The target was D-glycero-beta-D-manno-heptose 1-phosphate adenylyltransferase from a Chloroflexota bacterium: MPRLIEARRVPVDDLEEFGRRERSLGHRVVLTNGCFDLLHPGHIAVIRAAADLGETLVVAVNSDDSVRRLKGPDRPVMNLDDRLTVLQSLRWIDMVVGFDQDTASELIEMLRPDCYVKGADYGPKPGTTPLPEWPTLQRLSVEVVFVPLLPGSTSTNLISRYGNTS

The starting design was an 83-residue minibinder: MTFEEYREKARKLSEKYPDIDDRYRLFAQLSRLTNKLIKDSTKEQMEKLYDVLPEVFYEYSKDEDFDIEEFLDELEERFKEIL

The site centred on the target strand from E143 to P148, with a helix bearing A45, R48, A49, D52 and L53 on one side, and W134 and a loop beginning near D121 on the other. Binder helix 2 lay against the helix and strand, while helix 3 covered the strand, W134 and the loop. All structures and binding outcomes here were computed, and none was checked by experiment. Each mutant was made from the best design so far, called the parent sequence, and every swap was in the binder.

## E55F

E55, on helix 3, had no lasting contact with the target. Under E55F, the predicted interaction was essentially unaffected. The new ring rested on target P124, apparently adding little, and the swap was not kept.

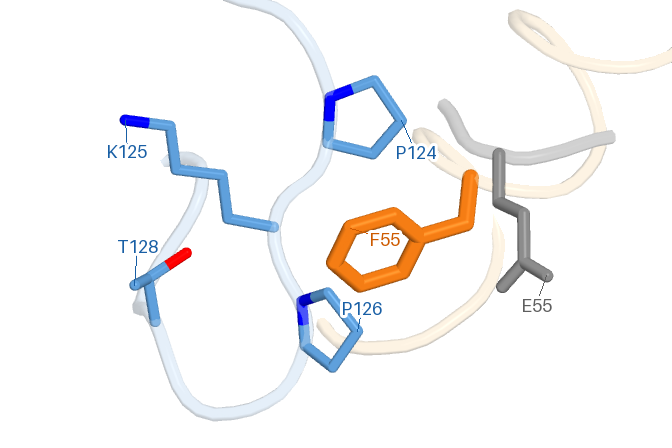
E55F, with the old side chain in gray, the new one in orange, and target P124, K125, P126 and T128 in blue. Only one of the repeated predictions is pictured each time, with dashes for its possible hydrogen bonds; the text counts only contacts that most of the models share.

## F27Y/R32K

On helix 2, F27 touched target P148. R32 lay against target L53 and V145 and formed a salt bridge with E143, close to the like-charged R28. Against F27Y/R32K, the parent sequence remained by far the better predicted binder. Y27 spread along target F146 to P148, but K32 lost the salt bridge and both hydrophobic contacts. The binder shifted, breaking the hydrogen bond from its S31 to the target F146 backbone. Lysine may have been a poor substitute for arginine's longer reach, though either swap could have been responsible.

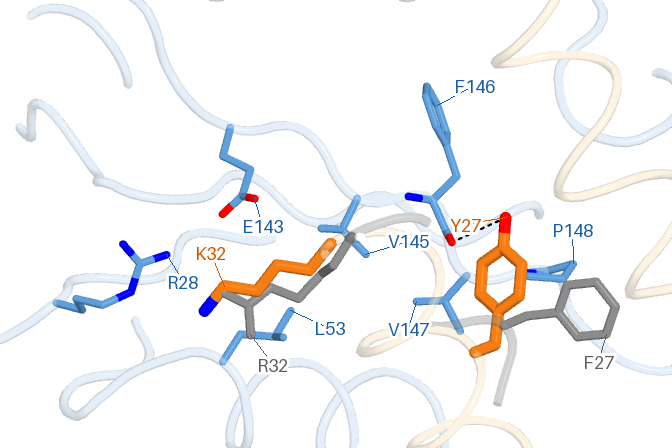
F27Y/R32K beside target R28, L53, E143 and V145 to P148.

## D51Y

D51, on helix 3, made no consistent contact. In the model, D51Y made the binder superior to the parent sequence, and it was carried forward. Y51 met target P130, and binder L53 gained contact with target F146. An uncharged side chain probably settled against this loop more readily than aspartate.

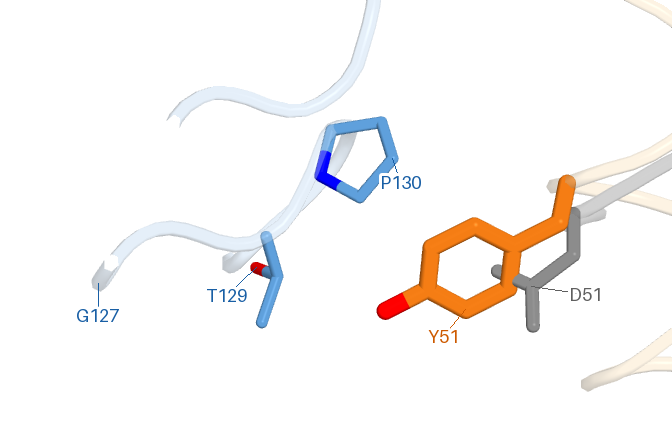
D51Y near target G127, T129 and P130.

## Y24D

Y24, on helix 2, covered target A45, R48 and A49. The prediction was that Y24D greatly weakened binding. D24 formed a salt bridge with target R48 but left the alanines, and binder N35 lost its hydrogen bond to target E143. A charge pair evidently could not replace a broad ring lying over small nonpolar residues, so Y24 stayed.

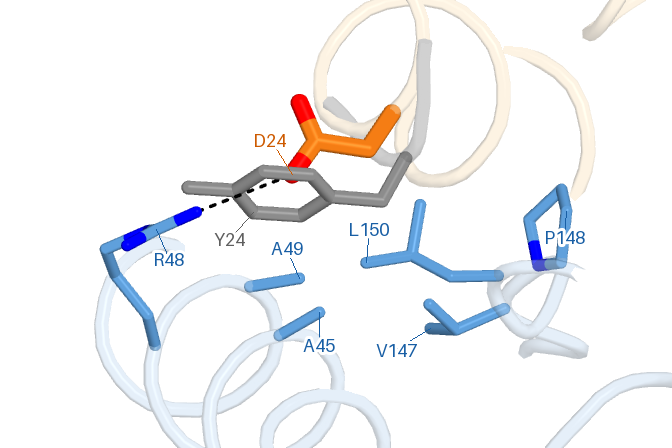
Y24D with target A45, R48, A49 and their neighbours.

## R23Q/Y51F

R23, on helix 2, had no regular target partner, while Y51 leaned on target P130. Computed binding after R23Q/Y51F was weaker, and the pair was dropped. Q23 remained out of contact, and F51 touched both target T129 and P130. These contacts did not explain the decline.

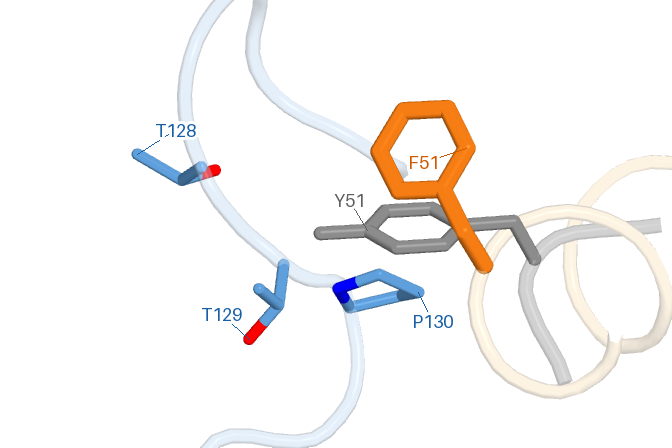
Y51F against target T128, T129 and P130.

## R23I/Y51R/L53Q

This mutant replaced the noncontacting R23 and two helix 3 residues, Y51 at target P130 and L53 at target F146. Under R23I/Y51R/L53Q, the modelled interaction was disfavoured, and the parent sequence stood. Neither I23 nor R51 engaged the target, and Q53 only grazed F146. More polar side chains at 51 and 53 plausibly cost nonpolar packing, although no swap was tested separately.

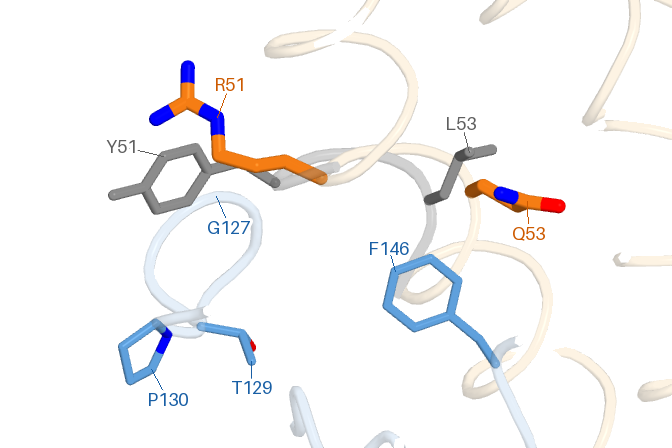
Y51R/L53Q with target G127, T129, P130 and F146.

## Y58Q

Y58, on helix 3, sat against target A120 and D121. Y58Q left the binder predicted to be on par with the parent sequence and was not adopted. Q58 contacted target P148 and L149 and hydrogen-bonded to the L149 backbone, seemingly an even trade.

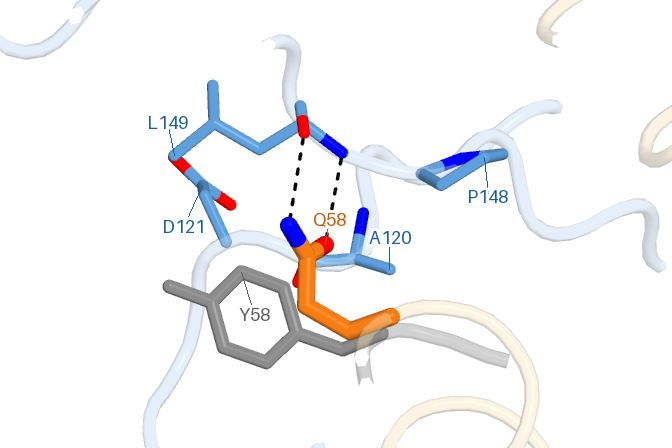
Y58Q among target A120, D121, P148 and L149.

## K43P/F57Y/S61A

Along helix 3, K43 touched target Q138, F57 target F146, and S61 target P148. With K43P/F57Y/S61A, the parent sequence was outperformed in predicted binding, and all three swaps were kept. P43 hardly reached Q138, while Y57 and A61 retained their predecessors' partners, so the contacts offered no clear explanation. Proline near a helix start and alanine within a helix can both steady a fold, but the gain could not be assigned to one swap.

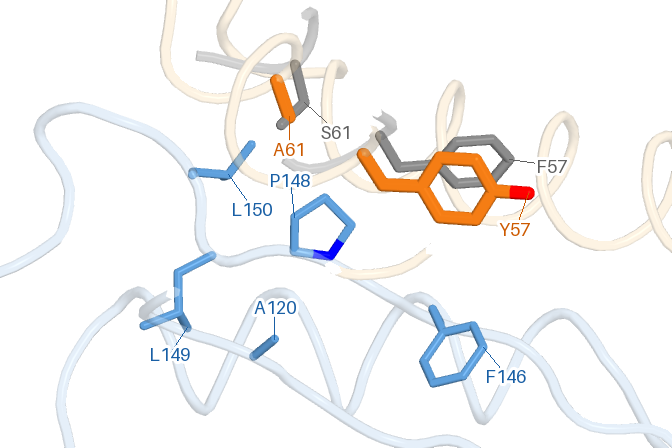
F57Y/S61A beside target A120, F146 and P148 to L150.

## V52L

V52, on helix 3, lacked any stable target contact. Predicted binding after V52L was about the same. Leucine also stayed clear of the target, which probably explained the indifference, and valine was retained.

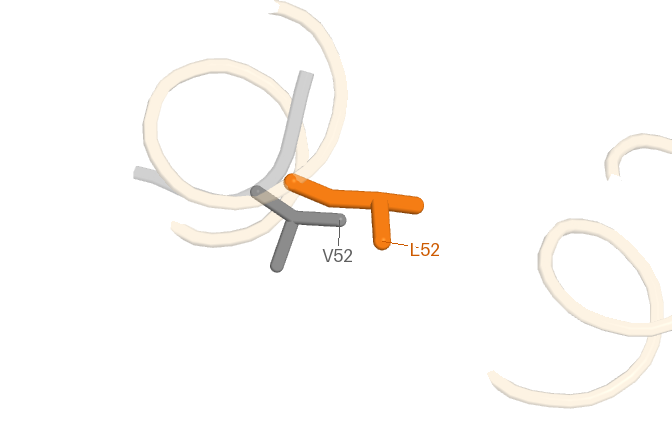
V52L, with no target residue near enough to draw.

## A61M

A61 rested on target P148. Modelled binding after A61M was much weaker. M61 reached target L150 as well as P148, but binder Y58 lost contact with target D121. The space probably suited a small residue, with methionine disturbing the packing nearby. Alanine stayed.

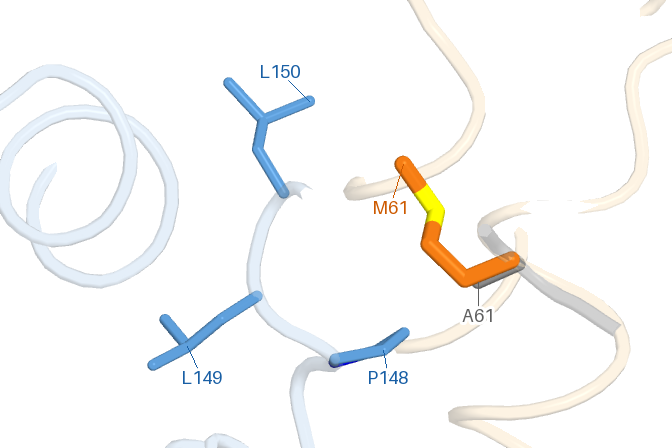
A61M next to target P148, L149 and L150.

## R32L/M46K

R32 paired with target E143 while lying over target L53 and V145, and M46, on helix 3, pressed against target W134. Under R32L/M46K, the computed interaction was disfavoured, and both swaps were discarded. L32 preserved the packing but could not form the salt bridge, and K46 left W134 and merely brushed target Q138. Losing the charge pair, the nonpolar cover on tryptophan, or both could have accounted for this.

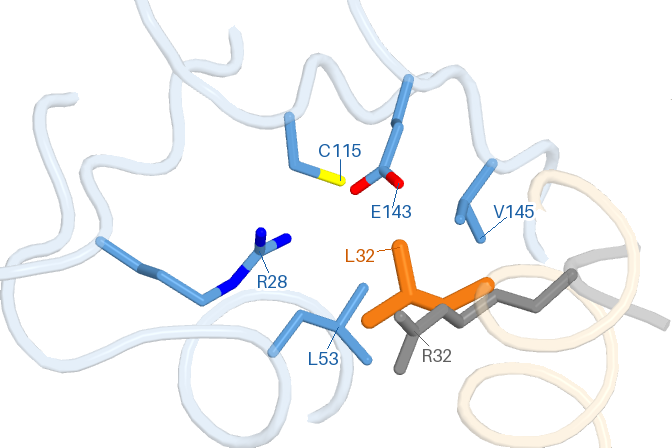
R32L with target R28, L53, E143 and V145.

## P43L/Y57W

P43 scarcely touched target Q138, and Y57 lay on target F146. Set against P43L/Y57W, the parent sequence was predicted to remain much the better binder. L43 found target W134 and W57 moved to target P148. The binder changed position, and its Y50 lost W134. Either larger side chain might have pushed helix 3 out of place.

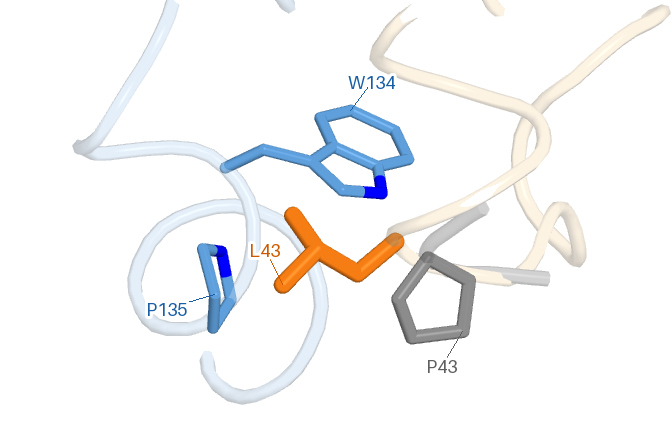
P43L near target W134 and P135, with the old binder overlaid on the new pose.

## D21P/Y57W

D21, in a binder loop, had no persistent contact, whereas Y57 touched target F146. D21P/Y57W made the binder far inferior to the parent sequence in the model and was set aside. The P21 backbone hydrogen-bonded to target R48, and W57 again traded F146 for P148. The binder moved, losing the hydrogen bond from S31 to the target strand and the contact of M46 with target W134. Two displaced mutants sharing Y57W suggested that tryptophan was too bulky here, though it was never tried alone.

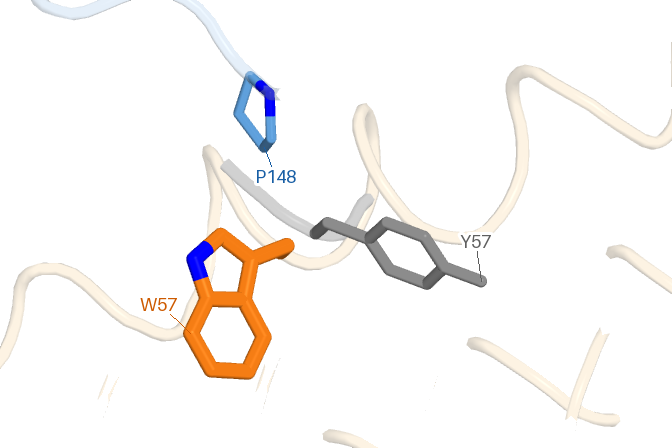
Y57W beside target P148, with the old binder overlaid on the new pose.

## Y50F/Y57F

Y50, on helix 3, nestled among target L131, W134, V144 and F146, and Y57 also met F146. Y50F/Y57F was predicted to weaken binding sharply, so both tyrosines stayed. F50 held only F146, and F57 just skimmed target F146 and P148. The hydroxyl groups may have helped seat the rings, although neither had shown a hydrogen bond to the target and their contributions were not separated.

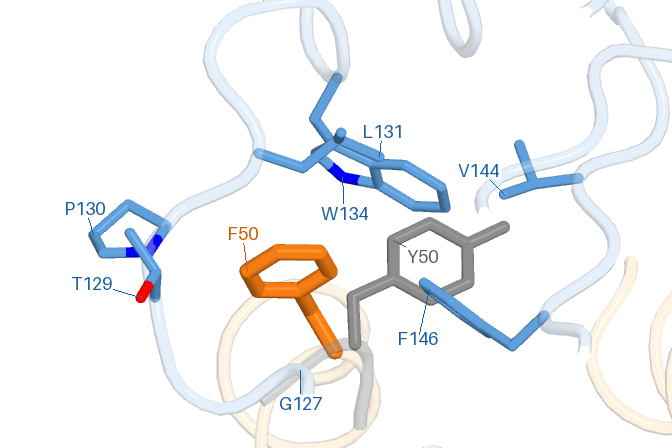
Y50F amid target L131, W134, V144 and F146.

## Y51A/V56L

In the parent sequence, Y51 now touched target P124, T129 and P130 and hydrogen-bonded to the T128 backbone. V56, also on helix 3, had no steady partner. Predicted binding after Y51A/V56L was stronger, and both swaps were kept. A51 touched target T128, and its backbone hydrogen-bonded with T129. Binder P54 gained target A120 and T129, and E55 bonded to the target G127 backbone. The smaller side chain probably let the loop approach the helix, though L56, still out of contact, could have helped indirectly.

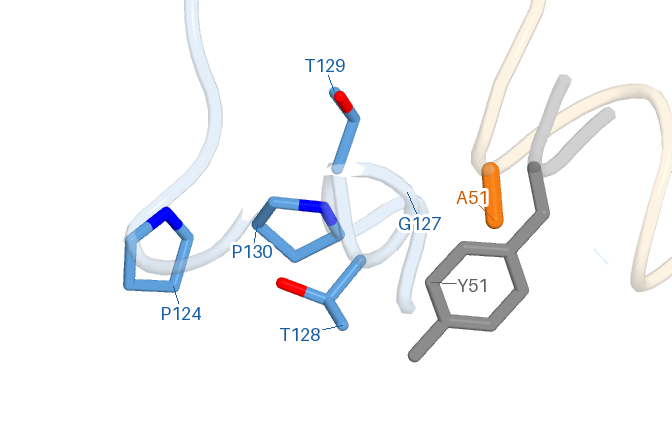
Y51A against target P124 and G127 to P130.

## The final design and the target's preferences

The best design carried K43P/Y51A/V56L/F57Y/S61A and was predicted to bind far better than the start, with a confidently modelled interface: MTFEEYREKARKLSEKYPDIDDRYRLFAQLSRLTNKLIKDSTPEQMEKLYAVLPELYYEYAKDEDFDIEEFLDELEERFKEIL

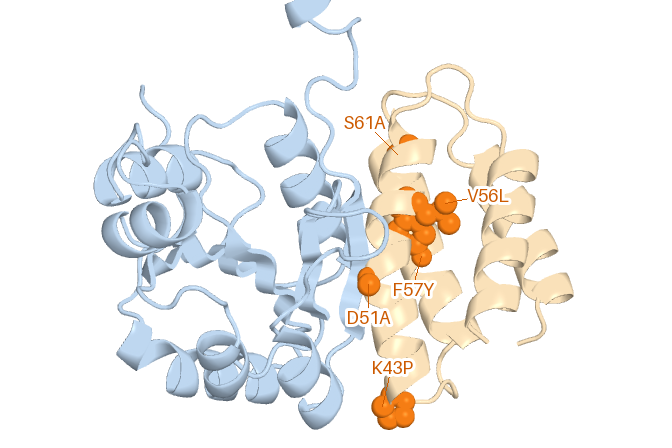
The final complex, with the target in pale blue, the binder in pale orange, and side chains changed from the start as orange spheres.

On binder helix 2, the predictions favoured a broad ring at 24, covering target A45, R48 and A49, and arginine at 32, combining nonpolar packing with a salt bridge to target E143. F27 covered target P148, while S31 and N35, never varied, hydrogen-bonded to the strand's backbone.

On helix 3, they favoured methionine at 46 against target W134, tyrosines at 50 and 57 around target F146, and a small residue at 61 beside target P148. At 51, tyrosine improved on aspartate, but alanine, alongside L56, did best and brought backbone hydrogen bonds to the target loop. E55, Y58, E59 and K62 finished around target Y122. Positions 52, 55 and 58 each tolerated a swap in earlier parent sequences.

The predictions argued against trading the ring at 24 for a charge or adding bulk at 61. Less directly, through combined swaps, they also argued against tryptophan at 57, lysine or leucine at 32, charges at 46 or 51, and stripping the hydroxyls from 50 and 57. Extra contacts were no guarantee of improvement, and every mutant that shifted the binder on the site was predicted to bind far worse.